# Reshaping a minibinder against a YueH-like protein

The target is a YueH-like protein from Bacillales, and the sequence used here may be a single domain of it.

Target sequence: MEDSIIIEKQEKHSELEITPRIEKYIVEHFGDTRYIYVSYDIAVGKPMIVVTFEKDHKDITQSDFDTFITYIKETIELEHATVIVDYWLRDLTFNKKF

The binding site is a surface of beta strands and neighboring loops, mixing nonpolar, polar and charged side chains. An 86-residue helical minibinder meets it mainly through helices 2, 3 and 4.

Starting binder: MSEFEKEIAKVVRKEIKKVEKLPEGMSLSELYSENEDVFKQLLKIAEEKGESPEAAQKVVKEVIKEYGSRNARNLEALFIAYVLEQ

Modelled complex:
């Protein structure tokens, strides 16, 4: 019984909840539907969000990444996460742990 | 390429070849479970050679550029997260 309740508390931040919200944010704020994928899961002991853009997608800025982090913290309400945004086959990568 | 960099690259290339045989839809947690021991091995090599974890990450990033799969990219991301959690 208690294990079922614990499982239900974790579903607010599940992959089914988080991934569509991140995808919507990406589409709305970058104005480009050419991205490879958004991954979300509990890995390495904490929530992990990976966004990978196509190689030729417009480069986001550090300010764009910082705003995305704020959205994750304040709107999705993840208190802890590792967030990585990178580009397919390119050196451009943004990451943050909080 | 230093002996440190060659050793890291060898381990990473071997692991990437294994994970590229896996389904592209593999979750981050499943991929992590398959590779946590490799991440420990990479950090042990860095310690033994007197190198930082960040030096190992740099080599992993360079090696990953040679591969165009989601699993390889997620492996790099998982190692970044693993180091941040140490």
């Amino acid at each position: 019984m208690e294990d079922s309740i614990i499982i239900e508390k974790q579903e607010k931040h599940s992959e089914l909840e988080i991934t569509p919200r991140i995808e919507k944010y990406i589409v709305e704020h970058f104005g480009d539907t050419r991205y490879i994928y958004v991954s979300y899961d509990i890995a390495v002991g904490k929530p992990m969000i990976v966004v990978t853009f196509e190689k030729d997608h417009k480069d986001i800025t550090q300010s764009d990444f910082d705003t995305f982090i704020t959205y994750i913290k304040e709107t999705i309400e993840l208190e802890h996460a590792t967030v990585i945004v990178d580009y397919w086959l390119r050196d451009l990568t943004f990451n943050k742990k909080f | 390429m230093s002996e440190f960099e060659k050793e890291i690259a060898k381990v990473v290339r071997k692991e990437i070849k294994k994970v590229e045989k896996l389904p592209e839809g593999m979750s981050l947690s499943e991929l992590y479970s398959e590779n946590e021991d490799v991440f420990k091995q990479l950090l042990k090599i860095a310690e033994e050679k007197g190198e930082s974890p960040e030096a190992a990450q740099k080599v992993v990033k360079e090696v990953i550029k040679e591969y165009g799969s989601r699993n390889a990219r997620n492996l790099e991301a998982l190692f970044i997260a693993y180091v941040l959690e140490q």

All structures here are computed, so every effect on binding is a prediction, not a measurement. Each step makes one or more replacements in the working design, the best one so far, and is judged against it. Target residues are marked as such; all others belong to the binder.

## Step 1: p.Leu78Gly

Q: Leu78, in helix 4, rests against target Met48. If the p.Leu78Gly variant were made, would it lose grip on the target?

A: Yes, its predicted grip loosens greatly, and no reliable bound arrangement emerges. Glycine probably both removes a nonpolar contact and destabilizes the helix. Leu78 stays.

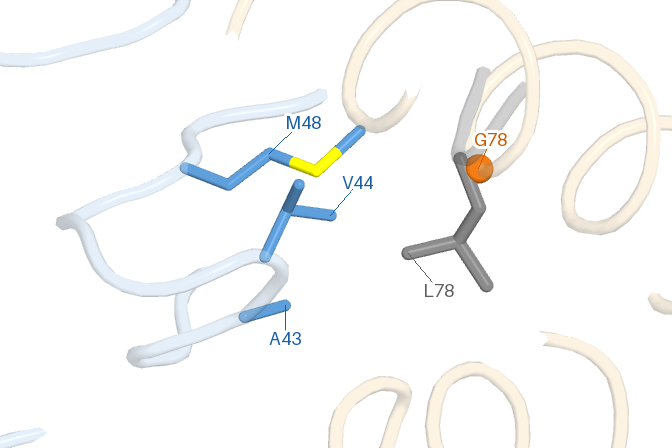
Replacement p.Leu78Gly overlaid on the earlier pose, with the old side chain gray, the new residue orange and target Ala43, Val44 and Met48 blue. These views use one predicted model apiece and draw its polar contacts as dashes; only those that persist from model to model count as bonds in the text.

## Step 2: p.Leu78Met

Q: At the same contact with target Met48, how would p.Leu78Met change the interaction?

A: It is predicted to weaken it severely, leaving the binder's placement uncertain. Methionine is also nonpolar, so leucine's branched shape may be what matters. The replacement is dropped.

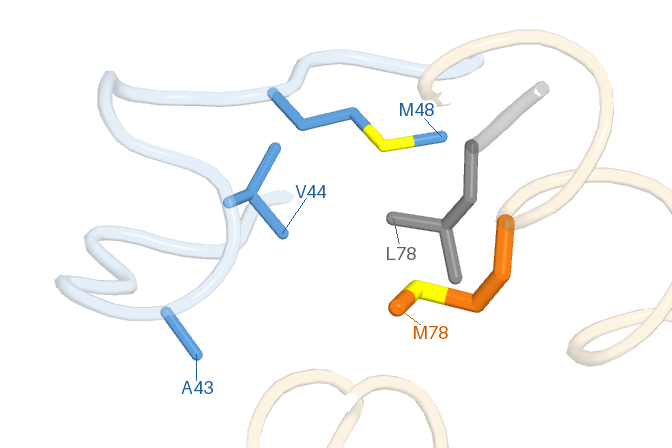
Replacement p.Leu78Met beside target Ala43, Val44 and Met48.

## Step 3: p.Arg70Gln + p.Ala77Met + p.Leu84Ala

Q: Along helix 4, Arg70 touches target Tyr37 and hydrogen-bonds to target Ser39, Ala77 meets target Val50, and Leu84 holds target Lys97. Does p.Arg70Gln + p.Ala77Met + p.Leu84Ala make this binder stickier?

A: No, it is modelled as far less sticky and is discarded. With three simultaneous changes and no trustworthy complex, the cause cannot be singled out.

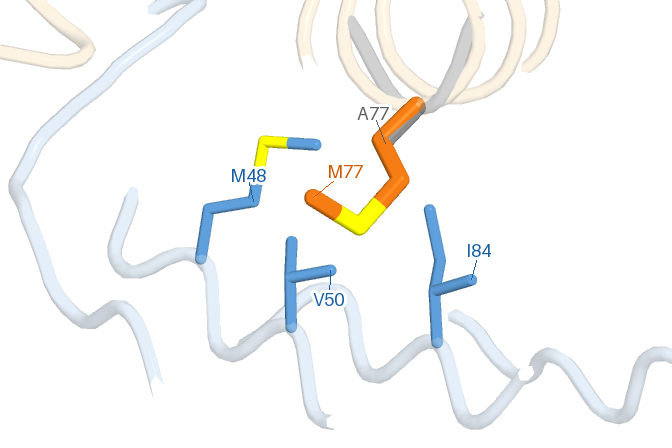
Replacement p.Ala77Met overlaid on the earlier pose, near target Met48, Val50 and Ile84.

## Step 4: p.Glu76Tyr

Q: Glu76, in helix 4, lies close to target Asp86, which is also negative. Is binding gained or reduced with p.Glu76Tyr?

A: Gained, in the prediction, and this becomes the working design. Tyr76 lies against target Asp86, while Lys61 gains a salt bridge to that aspartate and a hydrogen bond to the backbone of target Arg90. Asn74 also bonds to target Tyr37. Removing the charge repulsion probably lets these groups settle together.

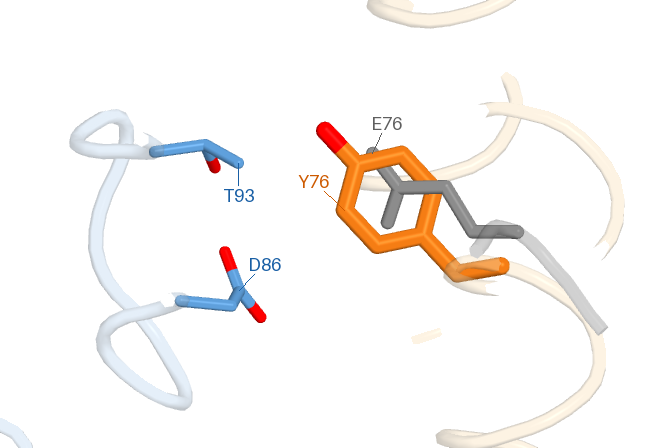
Replacement p.Glu76Tyr with target Asp86 and Thr93.

## Step 5: p.Ala77Ile

Q: Ala77, in helix 4, sits on target Val50. Would a p.Ala77Ile variant lose grip?

A: Yes, its computed grip loosens, so alanine stays. Isoleucine reaches target Val50, Ile84 and Asp86, and Glu85 gains a hydrogen bond to target Thr82, but Tyr76 leaves target Asp86. A side chain that branches next to the backbone may fit awkwardly here, and it offers the aspartate no polar partner.

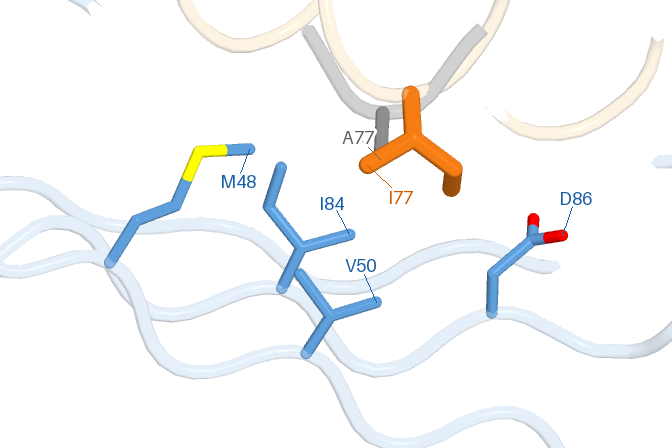
Replacement p.Ala77Ile among target Met48, Val50, Ile84 and Asp86.

## Step 6: p.Glu47Lys

Q: Glu47, in helix 2, has no lasting contact with the target. How would p.Glu47Lys change the interaction?

A: It is expected to leave it about the same. Lys47 finds no partner either, which likely explains why reversing the charge matters so little. The working design keeps Glu47.

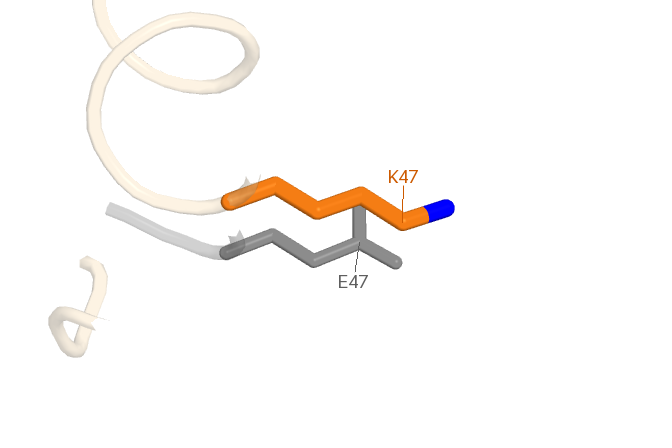
Replacement p.Glu47Lys, with no target residue near enough to draw.

## Step 7: p.Leu28Val

Q: Leu28, in helix 2, nestles against target Ser39, Asp41 and Met48, with a backbone hydrogen bond to the aspartate. Does p.Leu28Val make the binder stickier?

A: No, it is predicted to be much less sticky, with no dependable docking position. Valine is shorter and less suited to a helix, so it may fail to fill this spot. Leu28 remains.

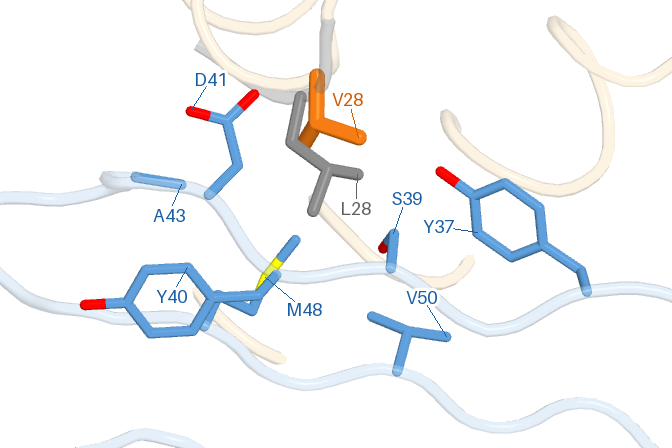
Replacement p.Leu28Val near target Ser39, Asp41 and Met48.

## Step 8: p.Leu28His + p.Ser29Tyr + p.Tyr76Asn

Q: Leu28 and Ser29 both hydrogen-bond to target Asp41, Leu28 also covers target Met48, and Tyr76 touches target Asp86. Is binding gained or reduced with p.Leu28His + p.Ser29Tyr + p.Tyr76Asn?

A: Sharply reduced in the model, so none is kept. His28 meets target Tyr37 and Ser39, Tyr29 target Tyr40 and Ile42, and Asn76 target Trp88. Ser27 loses target Asp41, and Tyr32 loses target Val44. Helix 2 seems to slip from its seat, though no single replacement can be blamed.

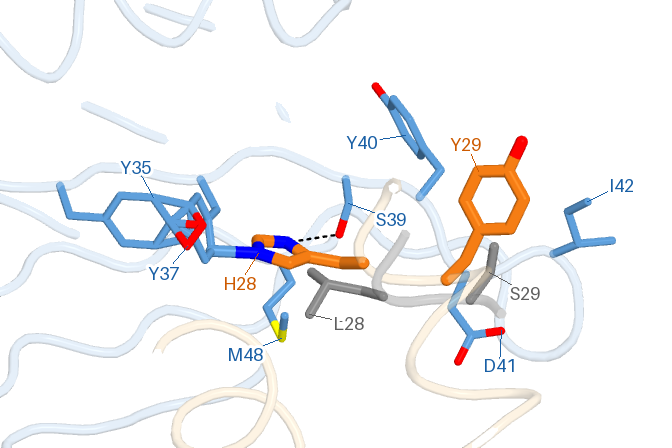
Replacements p.Leu28His + p.Ser29Tyr near target Tyr37, Ser39, Tyr40, Asp41 and Ile42.

## Step 9: p.Lys61Met + p.Arg73Tyr + p.Glu85Val

Q: Lys61, in helix 3, pairs with target Asp86. In helix 4, Arg73 leans on target Tyr37 and Trp88, and Glu85 pairs with target Lys46 and Lys97. Would p.Lys61Met + p.Arg73Tyr + p.Glu85Val cost the binder its grip?

A: Yes, the predicted grip loosens drastically, and the set is dropped. No convincing complex forms. Neutral side chains cannot keep those salt bridges, a plausible cause that this step does not isolate.

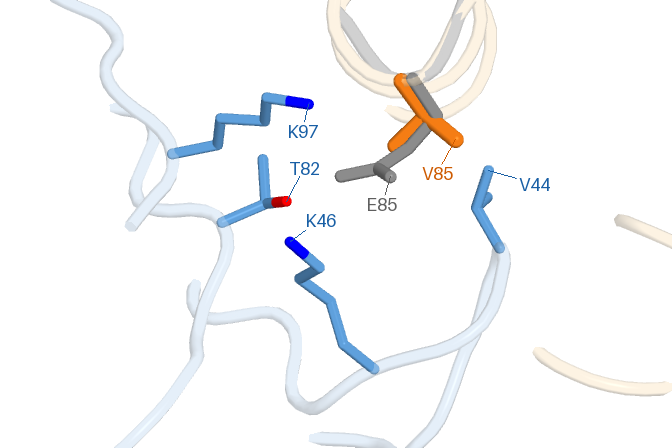
Replacement p.Glu85Val overlaid on the earlier pose, with target Val44, Lys46, Thr82 and Lys97.

## Step 10: p.Lys61Arg + p.Tyr67Phe + p.Arg70His

Q: Lys61 also bonds to target Thr93 and the backbone of target Tyr87 and Arg90. Tyr67, in helix 3, grazes target Trp88, and Arg70 contacts target Tyr37 and Ser39. How would p.Lys61Arg + p.Tyr67Phe + p.Arg70His change the interaction?

A: It would weaken it greatly, by prediction, and the working design stands. The binder cannot be placed reliably, so contacts offer no explanation. Keeping a positive charge at position 61 is not enough in this combination.

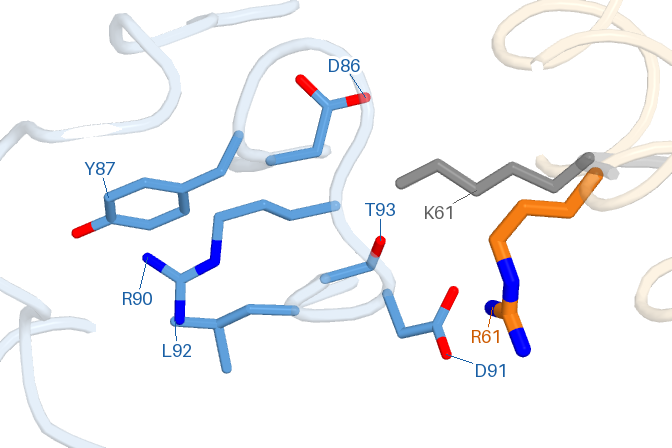
Replacement p.Lys61Arg near target Asp86, Tyr87, Arg90 and Thr93.

## Step 11: p.Glu85Met

Q: Glu85 touches target Val44 and forms salt bridges with target Lys46 and Lys97. Does p.Glu85Met make the binder stickier?

A: No, it is computed to be less sticky. Methionine touches all three residues but cannot pair with the lysines, suggesting that the negative charge is what helps. Glu85 stays.

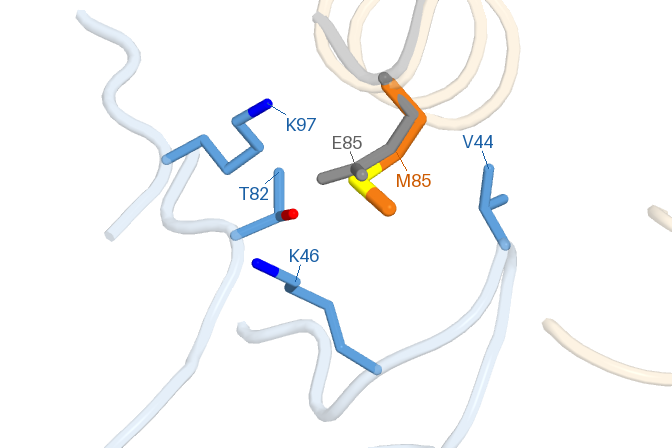
Replacement p.Glu85Met with target Val44, Lys46, Thr82 and Lys97.

## Step 12: p.Leu28Trp + p.Leu78Ile + p.Ile80Tyr

Q: Leu28 and Leu78 share target Met48, while Ile80, in helix 4, meets target Ile84 and Asn95. Is binding gained or reduced with p.Leu28Trp + p.Leu78Ile + p.Ile80Tyr?

A: Predicted binding is heavily reduced, and the set is discarded. Tyr80 hydrogen-bonds to target Thr93 and Asn95, but Trp28 moves to target Val50 and Ile78 loses steady contact. Ser27 and Tyr32 also lose their partners. The new bonds probably cannot repay the disruption around target Met48.

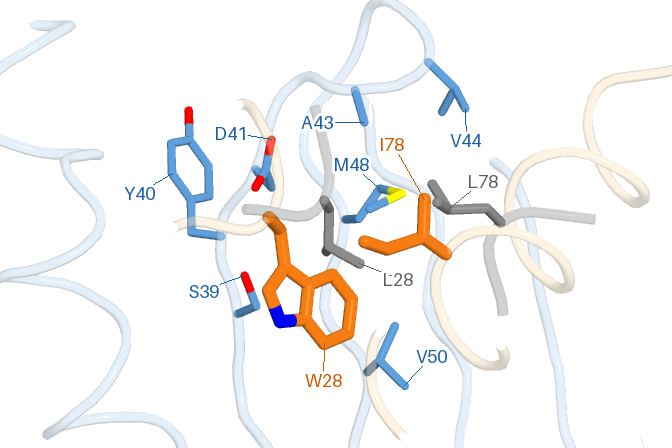
Replacements p.Leu28Trp + p.Leu78Ile near target Asp41, Val44, Met48 and Val50.

## Step 13: p.Ser27Gly + p.Ile64Ala + p.Lys65Arg

Q: Ser27, in a loop, hydrogen-bonds to target Asp41. In helix 3, Ile64 has no stable target contact, and Lys65 lies against target Leu89 and Arg90. Would a p.Ser27Gly + p.Ile64Ala + p.Lys65Arg variant lose grip?

A: No, its modelled grip tightens, and all three enter the working design. Ala64, Arg65 and Lys61 now surround target Trp88. Arg65 also bonds to that residue's backbone and forms a salt bridge with target Asp91. Gly27 only brushes target Asp41, Lys61 releases target Thr93, and Tyr76 leaves target Asp86. The closer fit around the tryptophan likely outweighs these losses, but the credit belongs to the set.

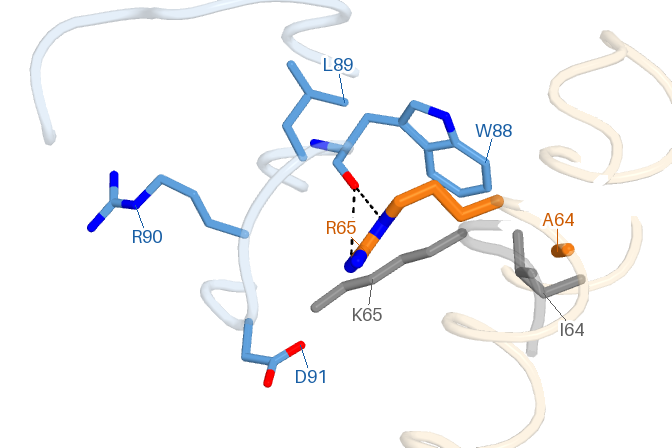
Replacements p.Ile64Ala + p.Lys65Arg beside target Trp88, Leu89, Arg90 and Asp91.

## Step 14: p.Arg70Leu

Q: Arg70 now touches only target Tyr37. How would p.Arg70Leu change the interaction?

A: The prediction is that it would hardly change it. Leucine keeps the same contact, which suggests that packing here needs no charge. Arg70 is retained.

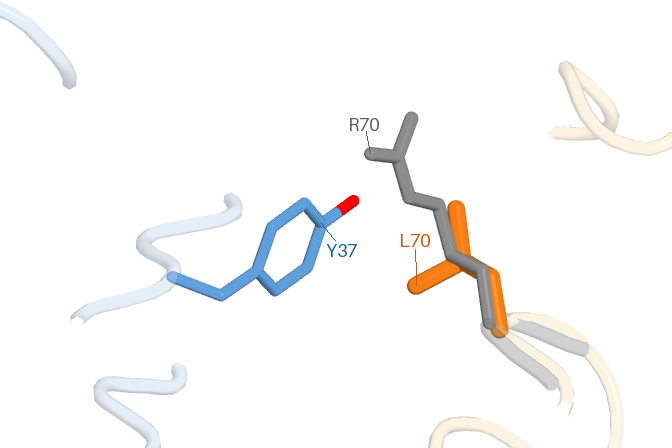
Replacement p.Arg70Leu next to target Tyr37.

## Step 15: p.Lys61Gln

Q: Lys61 pairs with target Asp86, touches target Trp88 and bonds to the backbone of target Tyr87 and Arg90. Does p.Lys61Gln make the binder stickier?

A: No, far less sticky in the model, so lysine stays. Gln61 trades that network for a hydrogen bond to target Thr93, and Ala64 and Arg65 both lose target Trp88. Lysine's charged tip appears to anchor helix 3 against this loop.

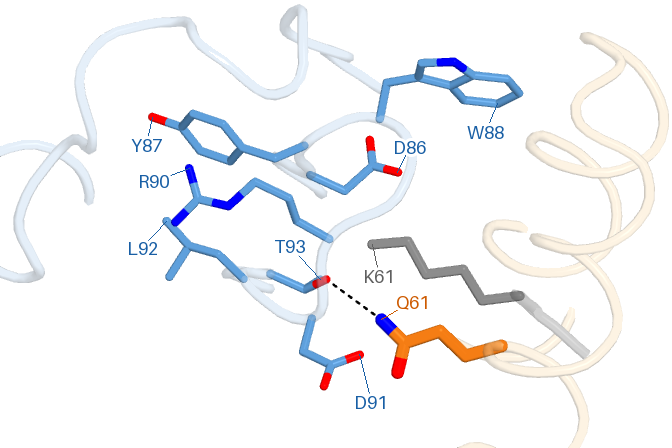
Replacement p.Lys61Gln among target Asp86, Tyr87, Trp88, Arg90 and Thr93.

## Step 16: p.Leu84Trp

Q: Leu84, near the end of helix 4, touches target Asn95 and makes a backbone hydrogen bond to target Lys97. Is binding gained or reduced with p.Leu84Trp?

A: Greatly reduced, as computed, and the replacement is dropped. Trp84 keeps both contacts and also leans on target Lys97, while Ile80 loses target Asn95. The large ring may disturb its neighbors, but the contacts do not explain so steep a fall.

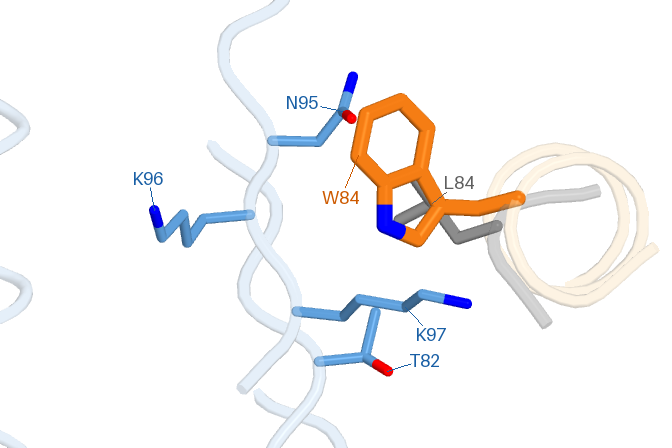
Replacement p.Leu84Trp with target Thr82, Asn95, Lys96 and Lys97.

## Step 17: p.Leu84Pro

Q: If p.Leu84Pro were made at that same spot, beside target Asn95 and Lys97, would the binder lose grip?

A: Yes, its predicted grip loosens, and Leu84 stays. Pro84 makes no lasting contact. Ile80 and Val83 pick up backbone bonds to target Lys97, but Glu85 loses its salt bridges. Proline lacks the amide hydrogen a helix uses and probably distorts the last turn.

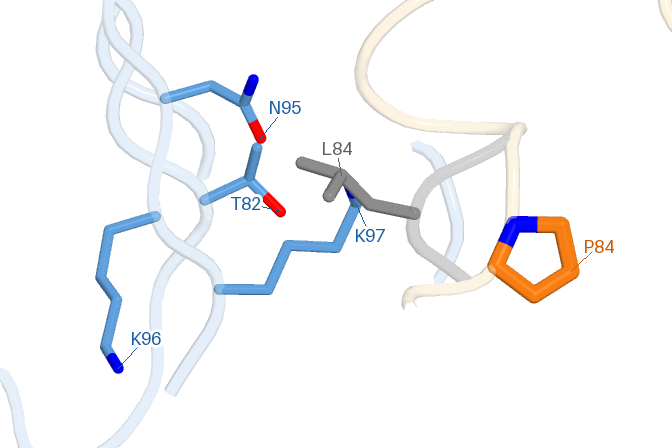
Replacement p.Leu84Pro with target Thr82, Asn95, Lys96 and Lys97.

## Step 18: p.Ala77Tyr

Q: Ala77 still touches just target Val50. How would p.Ala77Tyr change the interaction?

A: It is predicted to strengthen it, and Tyr77 joins the working design. It spans target Val50, Thr52, Ile84 and Asp86, hydrogen-bonding to the threonine and the aspartate. Lys58 gains a salt bridge to target Asp91, though Ala64 leaves target Trp88 and Ser29 loses its backbone bond to target Asp41. Unlike isoleucine, tyrosine offers a flat ring with a polar tip, which likely suits this mixed surface.

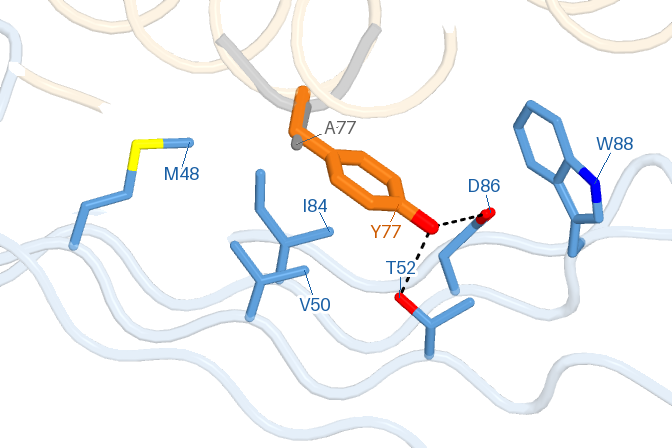
Replacement p.Ala77Tyr among target Val50, Thr52, Ile84 and Asp86.

## The resulting design

The best design overall carries p.Ser27Gly + p.Ile64Ala + p.Lys65Arg + p.Glu76Tyr + p.Ala77Tyr. Its predicted binding is far better than the starting binder's, and its interface is modelled with confidence.

Final binder: MSEFEKEIAKVVRKEIKKVEKLPEGMGLSELYSENEDVFKQLLKIAEEKGESPEAAQKVVKEVAREYGSRNARNLYYLFIAYVLEQ

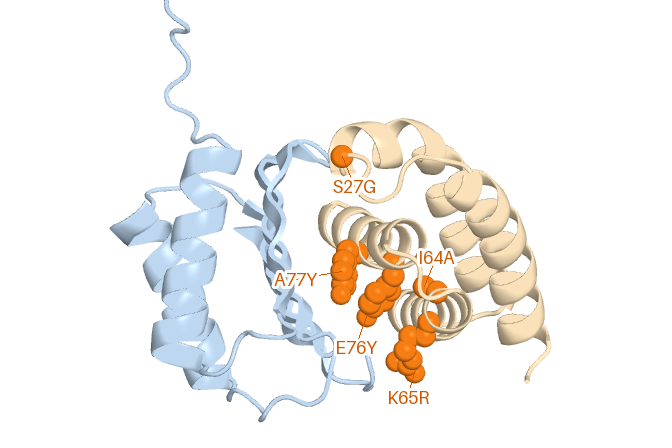
The whole final complex, with the target pale blue, the binder pale orange and side chains that differ from the start as orange spheres.

## What this target wants from a binder

Around target Met48, the predictions favor leucine at binder positions 28 and 78, where even similar nonpolar substitutes fare badly. Tyr32, Ile80 and Ala81 extend the packing over target Val44 and Ile84. At position 77 they favor tyrosine, which covers nonpolar surface while bonding to target Thr52 and Asp86.

They also favor matched charges: Lys61 against target Asp86, neutral tyrosine in place of glutamate at position 76, and Glu85 between target Lys46 and Lys97. Arg65 holds the loop at target Trp88, although its predicted benefit is seen only together with Gly27 and Ala64. Position 70 accepts arginine or leucine, and position 47 either charge.

The predictions argue against an acid beside target Asp86, neutral replacements for Lys61 or Glu85, isoleucine at position 77, and tryptophan or proline in place of Leu84. Added contacts alone do not ensure better predicted binding: a larger side chain is favored where both its shape and its polarity match the surface.